# Reading the interface of a minibinder against a PadR family regulator

The starting design was a 75-residue minibinder that laid two helices against a PadR family transcriptional regulator from Actinomycetes. None of these binders was made or assayed, so every structure and binding effect here is a prediction.

Target: MDGPRGPGGPRGRGGRRGHGPRGGRAGRGDVRVTILRLLSEEPMHGYQLMQTISERSHGRWTPSAGAVYPTLSALADEGLITLVETDGRKLATLTEAGTAHVEQHRADWADPFADAEASEGPELPALMHELHGAVRHAAQAATGAQRVRIGEILAQARKDVYAALAGGEDDTATPGPGDAS

Starting binder: SNLSPGEQGMRQIRKNMMQKLIQEARDAVAKFEAGKLSEEQRQAQIDMLKEPIAFSGEEFPALAEQARALLRKLQ

The predicted pose of the binder on its target:
Amino acid sequence: MDGPRGPGGPRGRGGRRGHGPRGGRAGRGDVRVTILRLLSEEPMHGYQLMQTISERSHGRWTPSAGAVYPTLSALADEGLITLVETDGRKLATLTEAGTAHVEQHRADWADPFADAEASEGPELPALMHELHGAVRHAAQAATGAQRVRIGEILAQARKDVYAALAGGEDDTATPGPGDAS
Amino acid sequence: SNLSPGEQGMRQIRKNMMQKLIQEARDAVAKFEAGKLSEEQRQAQIDMLKEPIAFSGEEFPALAEQARALLRKLQ
Repeated sequence: MDGPRGPGGPRGRGGRRGHGPRGGRAGRGDVRVTILRLLSEEPMHGYQLMQTISERSHGRWTPSAGAVYPTLSALADEGLITLVETDGRKLATLTEAGTAHVEQHRADWADPFADAEASEGPELPALMHELHGAVRHAAQAATGAQRVRIGEILAQARKDVYAALAGGEDDTATPGPGDAS
Repeated sequence: SNLSPGEQGMRQIRKNMMQKLIQEARDAVAKFEAGKLSEEQRQAQIDMLKEPIAFSGEEFPALAEQARALLRKLQ
């Protein structure tokens, strides 16, 4: 094979991922593949797998316990992971066979978190999600005076976003760190 | 709370996940009480409920208490 000119590198042909350039919002990838990819990073409990998937997808994909735990059992039956129980909690770890399986197939698997992980700057959608949570909480708990102040904060933030888009990075209200030292 | 906005967003994601898992456990308890849950399914649900209690129980004590109540019904 012309390894350097490789048709043997579908993903390596210029390093493109190839599919879903703007997709991946739903985060409803293959549960099995995602579990194997996460376990190649570190051992995890089923709950930690669910939590990691939910967090990395920014809440867009929250797999059910009924999807995750039977999949762990099936992977253990196949010899790709071990499940070791301590205090009623089972820790999943790739076996040598599981590690080899991931290495053999990783290039063919889509990265279920590629859109969320490939961000080059501030994660604006993630920041917006966090802001929504804070404002929802405030709507339930804030006094009238606090509600007015929070409303002013939000109105100014909208204005500042548009100013940043129009004026580039002319933010004189945020001086360089050297002045504050 | 004293959490940063990023930490608050992640906390809400964890809360939503625990609520969903608790709802799945409620559905399993209903099947158990109707005699429609196998012994293997019952034990699997018991094992699954222990993890959110252990990992998120201090962060969400009211949800942890709900999970413990469901666990008692299955045991």

The binder's first helix ran along the target from Glu55 and His58 to Ala65 and Gly66. Its second helix covered target Tyr47, Tyr69 and the strand residues Arg89 and Lys90. Each trial made two binder mutations in the current lead, the best design up to then, and was judged against it.

## The first helix and its neighbors

Trial 1 put glutamine in place of Ile13, which lay against target Ser54, Glu55, His58 and Gly59, and histidine in place of Glu24, which hydrogen-bonded to the backbone of target Ala65 and Gly66. Predicted affinity fell sharply, and the starting design stayed. Gln13 made only a hydrogen bond to target Ser54, and His24 found no lasting partner. Lost packing, lost hydrogen bonds or both could have been responsible.

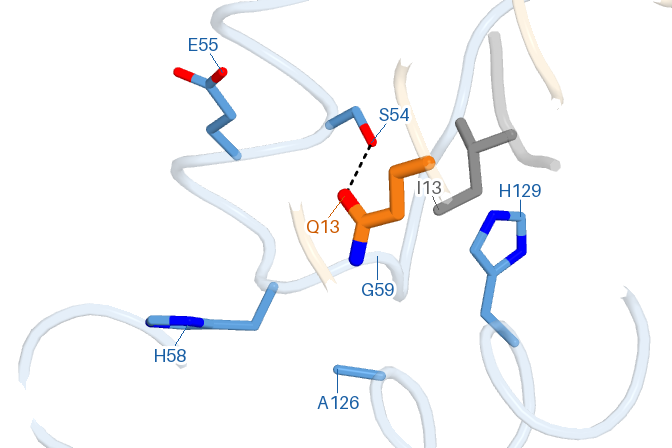
Glutamine in place of Ile13 near target Ser54, Glu55, His58 and Gly59, with the old side chain gray, the new one orange and the target blue. These views use one predicted model apiece and draw its polar contacts as dashes; a bond that most other predictions lack is treated as absent in the text.

Trial 2 introduced methionine in place of Leu21, which touched target Tyr47, Met50 and Ala65, and aspartate in place of Lys31, outside the interface. The variant was predicted to bind better and became the current lead. Met21 kept those partners and added target Tyr69. Its longer, flexible chain may have fitted this nonpolar patch better, although Asp31, still without contacts, could have contributed.

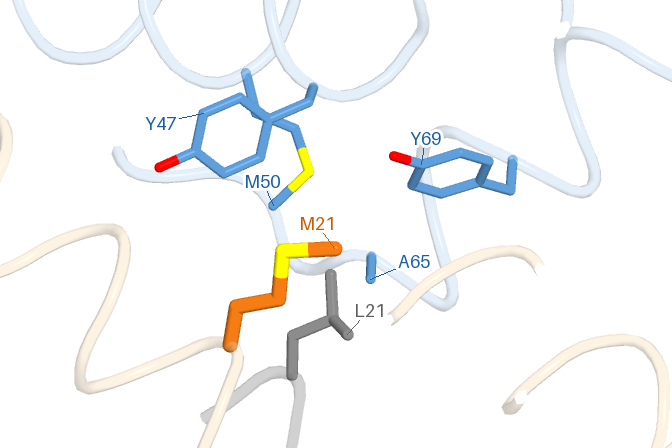
Methionine in place of Leu21, with target Tyr47, Met50, Ala65 and Tyr69.

In trial 3, serine went in place of Gln8, which had no stable contact, and phenylalanine in place of Met48, which rested on target Ala65 and Tyr69. A predicted loss followed, and both were dropped. Phe48 kept these partners, but binder Met21 lost them, suggesting that the rigid ring crowded its neighbor.

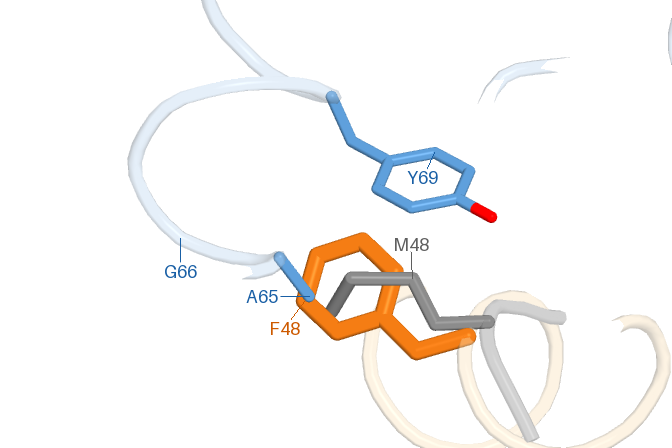
Phenylalanine in place of Met48, with target Ala65, Gly66 and Tyr69.

Trial 4 placed leucine at Lys20, which hydrogen-bonded to the backbone of target Thr62, and methionine at Glu51, which hydrogen-bonded to target Tyr69 and the backbone of Gly46 and Tyr47. Predicted binding was greatly reduced, and the pair was discarded. No reliable bound arrangement emerged. Neither replacement could form the old side-chain hydrogen bonds, a plausible cause.

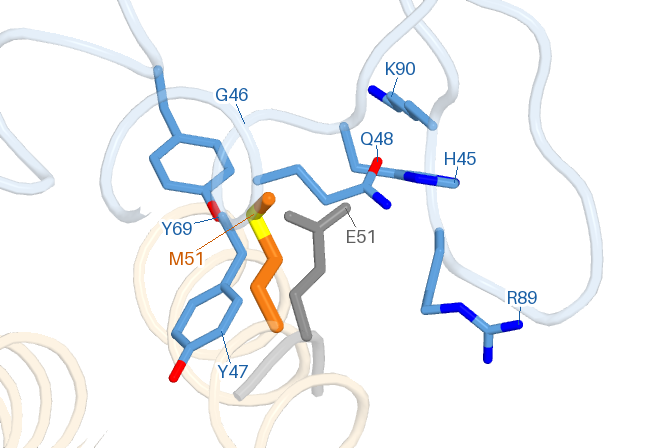
Methionine in place of Glu51, overlaid on the earlier pose, near target Gly46, Tyr47 and Tyr69.

Trial 5 combined proline in place of Gly6, which made no lasting contact, with leucine in place of Ile13, on the patch around target His58. This variant was predicted to bind worse and was set aside. Leu13 touched only target Gly59. Its different branching may have fitted poorly, or proline may have disturbed the start of the helix.

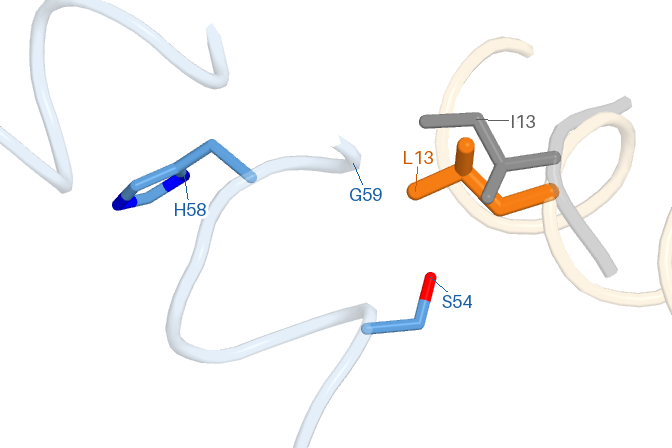
Leucine in place of Ile13, with the old binder overlaid on the new pose, near target Ser54, His58 and Gly59.

Trial 6 used glutamate in place of Gln12, off the interface, and serine in place of Met17, which spanned target Tyr47, Met50, Gln51, Ser54 and Thr62. Predicted affinity rose, making this the current lead. Ser17 hydrogen-bonded to target Gln51 and Ser54, and the binder shifted, bringing its Asp47 against target Tyr69. The new seating may have mattered more than either side chain alone.

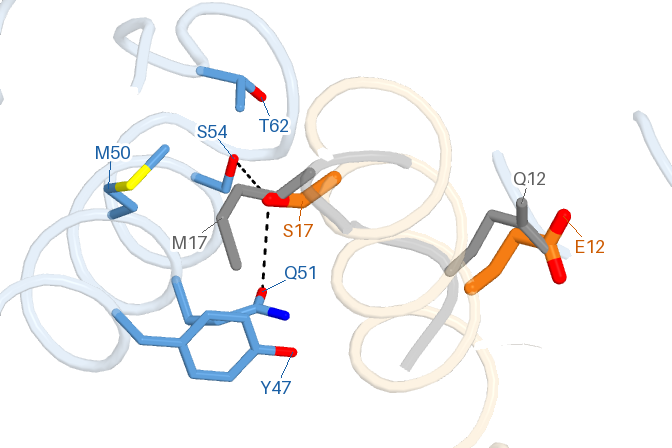
Serine in place of Met17 and glutamate in place of Gln12, with target Tyr47, Met50, Gln51, Ser54 and Thr62.

Trial 7 brought leucine in place of Gly9, which had no steady partner, and tryptophan in place of Glu51, the hydrogen-bond partner of target Tyr47 and Tyr69. The result was a large predicted loss, and neither was kept. The binder could not be placed with confidence. A bulky indole was probably a poor substitute for a carboxylate accepting hydrogen bonds.

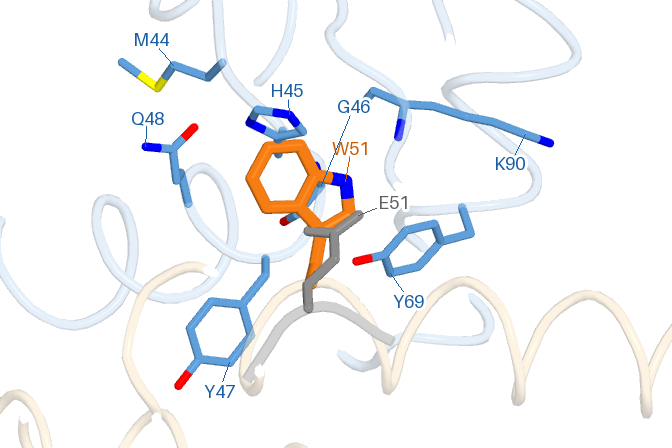
Tryptophan in place of Glu51, overlaid on the earlier pose, near target Gly46, Tyr47, Tyr69 and Lys90.

Trial 8 tried tyrosine in place of the same Gly9 and histidine in place of Lys20, which now leaned on target Thr62. The pair was expected to reduce affinity and was rejected. His20 kept its contact, and Tyr9 touched target His58 and hydrogen-bonded to its backbone. However, binder Asp47 lost target Tyr69 and a salt bridge to Lys90, so a new contact on one helix may have come at the other's expense.

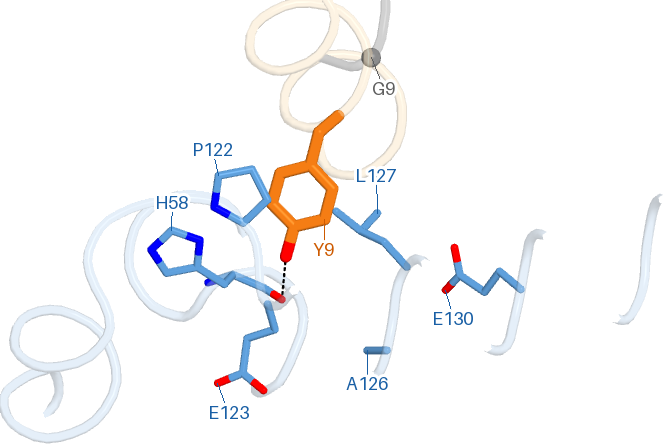
Tyrosine in place of Gly9, with target His58, Glu123, Ala126 and Leu127.

## The second helix along target Tyr47 and Tyr69

Trial 9 set glutamate in place of Gln8, away from the target, and methionine in place of Pro52, which lay on target Tyr47. Predicted binding improved, and both entered the current lead. Met52 stayed on that ring, while binder Ala44 reached target Tyr69 and binder Met48 reached target Met50. Removing a proline may have let the helix settle closer, though the effect of Glu8 was not separated.

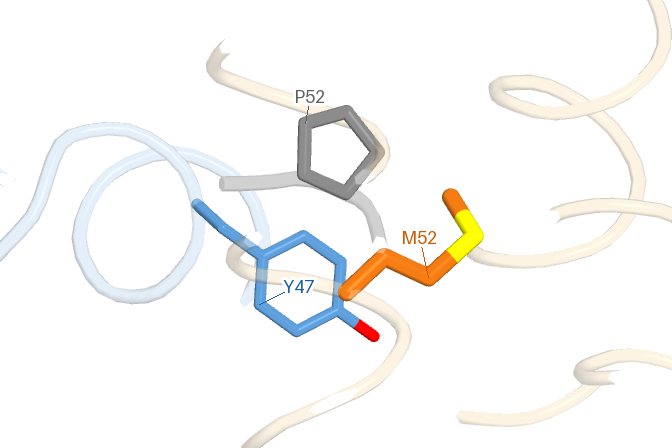
Methionine in place of Pro52, beside target Tyr47.

Trial 10 paired arginine in place of Lys20, by now salt-bridged to target Glu130, with methionine in place of Phe55, which covered target His45, Tyr47, Gln48 and Arg89. Predicted binding was essentially unchanged, so the current lead stood. Arg20 hydrogen-bonded to target Thr62 instead, and Met55 kept all but Arg89. A flexible nonpolar chain apparently could do most of the ring's work.

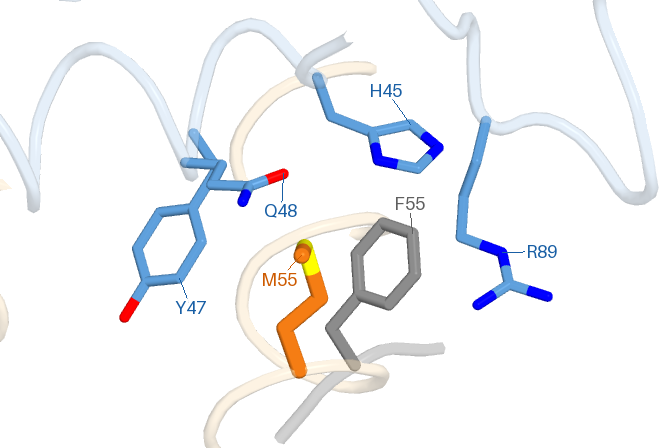
Methionine in place of Phe55, with target His45, Tyr47, Gln48 and Arg89.

In trial 11, aspartate stood in place of Ser17, which hydrogen-bonded to target Gln51, and tyrosine in place of Phe55, on the patch from target His45 to Arg89. Predicted affinity fell, and neither was retained. Asp17 bonded to target Ser54 instead, Tyr55 lost target His45 and Arg89, and binder Ile13 lost target Glu55 and His58. Either the added charge or the added hydroxyl may have been hard to accommodate.

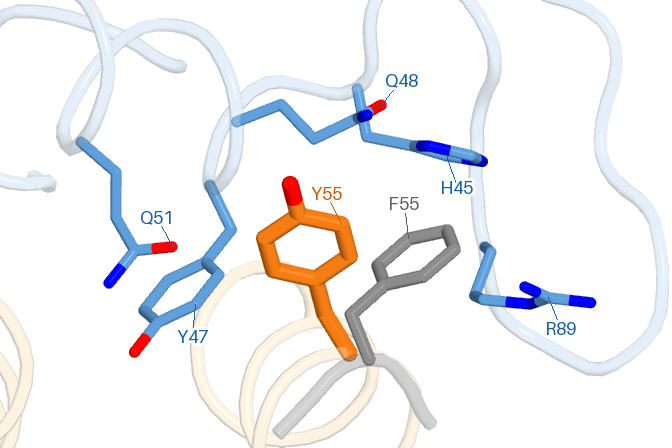
Tyrosine in place of Phe55, with target His45, Tyr47, Gln48 and Arg89.

Trial 12 put tyrosine in place of Met10, against target Glu55, and glutamate in place of Asp47, which touched target Tyr69 and paired with Lys90. Predicted affinity held about level, and the current lead remained. Both replacements kept their partners, suggesting that either acid could reach the lysine.

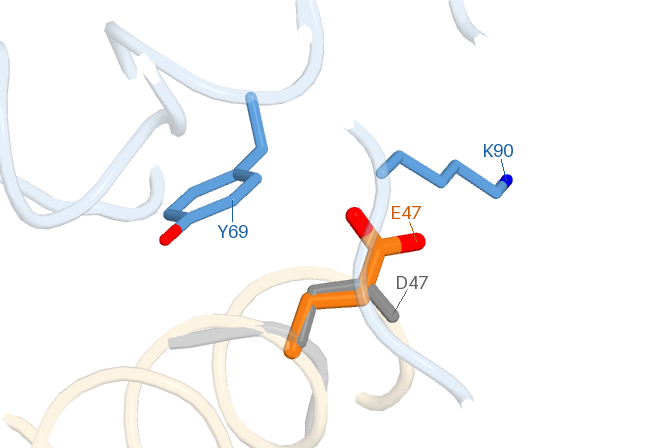
Glutamate in place of Asp47, with target Tyr69 and Lys90.

Trial 13 introduced glutamine in place of Glu40, beside target Pro70, and arginine in place of Glu51, which now hydrogen-bonded to target Tyr69 and the backbone of Gly46, Tyr47 and Lys90. The variant was predicted to bind far worse and was abandoned. It had no dependable pose. Arginine probably failed to accept those hydrogen bonds while bringing positive charge near target Arg89 and Lys90.

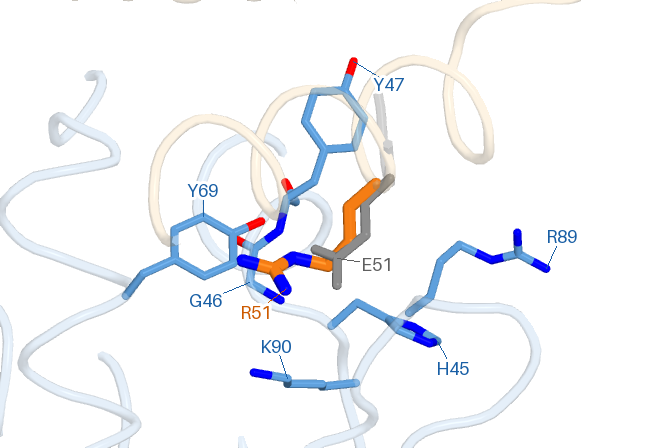
Arginine in place of Glu51, overlaid on the earlier pose, near target Tyr47, Tyr69, Arg89 and Lys90.

## Across both helices

Trial 14 restored methionine in place of Ser17, the partner of target Gln51 and Thr62, and put glutamate in place of Ala54, against target Arg89. There was no clear predicted gain or loss, and neither was adopted. Met17 regained its broad contacts and Glu54 formed a salt bridge with target Arg89, but binder Met21 lost target Tyr47 and Gln51. These changes may have offset each other.

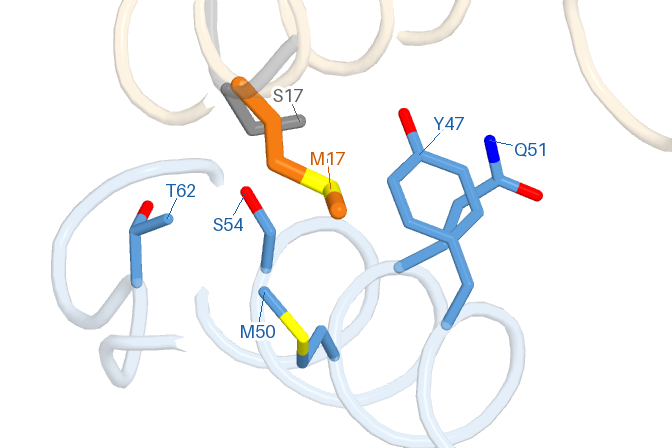
Methionine in place of Ser17, with the old binder overlaid on the new pose, near target Tyr47, Met50, Gln51 and Thr62.

Trial 15 took valine in place of Ile13, which touched target Glu55 and His58, and glutamine in place of Glu40, next to target Pro70. Predicted binding stayed much the same, as did the current lead. Val13 kept target His58, perhaps because it branches like isoleucine, and Gln40 kept target Pro70. This tolerance pointed to Arg51 as the likely cause of the loss in trial 13.

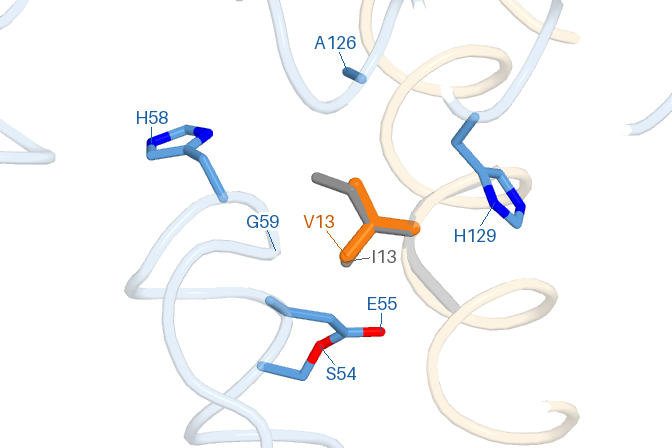
Valine in place of Ile13, with the old binder overlaid on the new pose, near target Glu55 and His58.

Trial 16 combined alanine in place of Ser17, hydrogen-bonded to target Gln51, with aspartate in place of Glu51, with its network around target Tyr47. Predicted affinity hardly moved, and the pair was not carried forward. Ala17 only grazed the target, suggesting that the serine hydroxyl was dispensable. Asp51 still bonded to target Tyr69 and the backbone of Gly46 and Tyr47, so the shorter acid seemed sufficient.

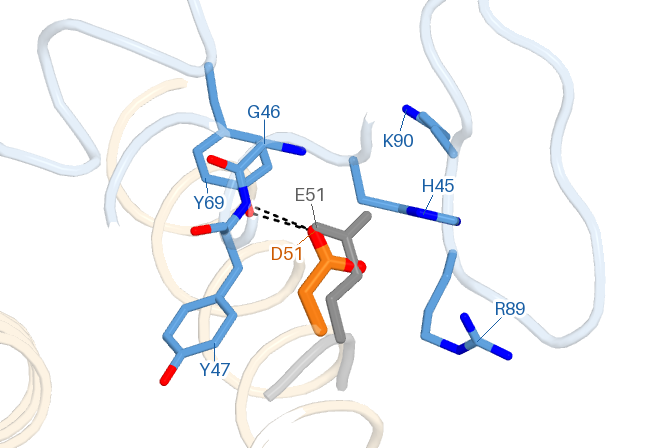
Aspartate in place of Glu51, with target Gly46, Tyr47, Tyr69 and Lys90.

Trial 17 used serine in place of Glu24, bonded to the backbone of target Ala65 and Gly66, and tyrosine in place of Glu51, bonded to target Gly46, Tyr47, Tyr69 and Lys90. Predicted affinity dropped steeply, and both were rejected. Ser24 lost steady contact, while Tyr51 traded its position's hydrogen-bond network for a bond to target His45. Each helix had probably lost an anchor.

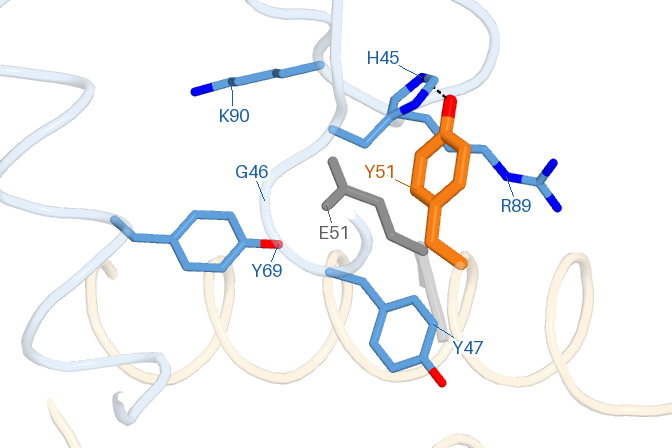
Tyrosine in place of Glu51, with target His45, Gly46, Tyr47 and Tyr69.

Trial 18 placed lysine at Arg14, which touched target Gln51 and formed a salt bridge with Glu55, and leucine at Ala54, against target Arg89. Predicted binding was about equal, leaving the current lead in place. Lys14 kept only a backbone hydrogen bond to target Gln51, and Leu54 stayed on target Arg89. The salt bridge seemed expendable, unless other changes compensated.

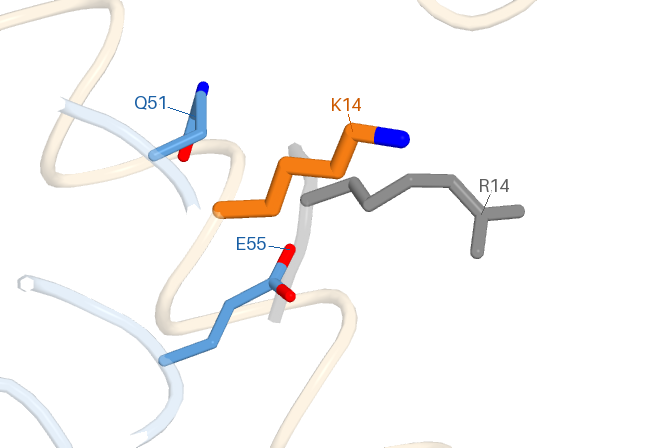
Lysine in place of Arg14, with target Gln51 and Glu55.

## The whole interface

The best design came from trial 9 and was predicted to bind far better than the start, with a confidently modelled interface. It carried Glu8, Glu12, Ser17, Met21, Asp31 and Met52.

Final binder: SNLSPGEEGMREIRKNSMQKMIQEARDAVADFEAGKLSEEQRQAQIDMLKEMIAFSGEEFPALAEQARALLRKLQ

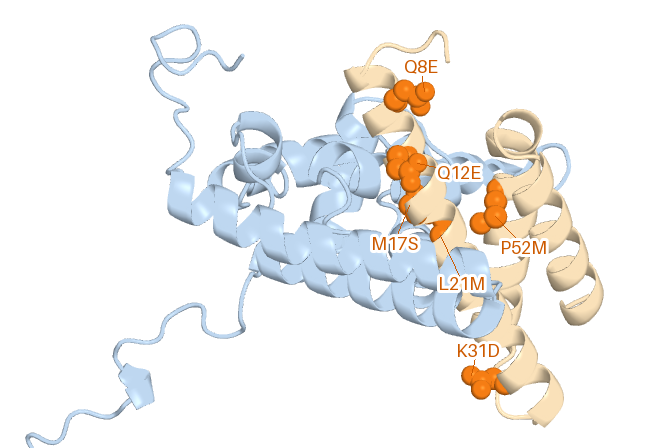
The final complex, with the target pale blue, the binder pale orange and side chains that differ from the start as orange spheres.

Above all, the predictions favored an acid at binder position 51, accepting hydrogen bonds from target Tyr69 and the backbone of Gly46 and Tyr47. Every variant with a non-acidic residue there showed a large predicted loss. They also favored keeping binder Glu24 against the backbone of target Ala65 and Gly66, though it was only replaced alongside other interface mutations.

Between these anchors, the favored surface was flexible and nonpolar, with methionines at binder positions 21, 48 and 52 covering target Tyr47, Met50 and Tyr69. Position 55 suited phenylalanine or methionine, position 13 isoleucine or valine, and position 47 an acid facing target Lys90. Position 17 accepted serine, alanine or methionine, and positions 10, 14, 40 and 54 tolerated the changes tried.

With less certainty, since mutations came in pairs, the predictions argued against bulk at binder position 9, glutamine or leucine at 13, aspartate at 17, phenylalanine at 48 and tyrosine at 55.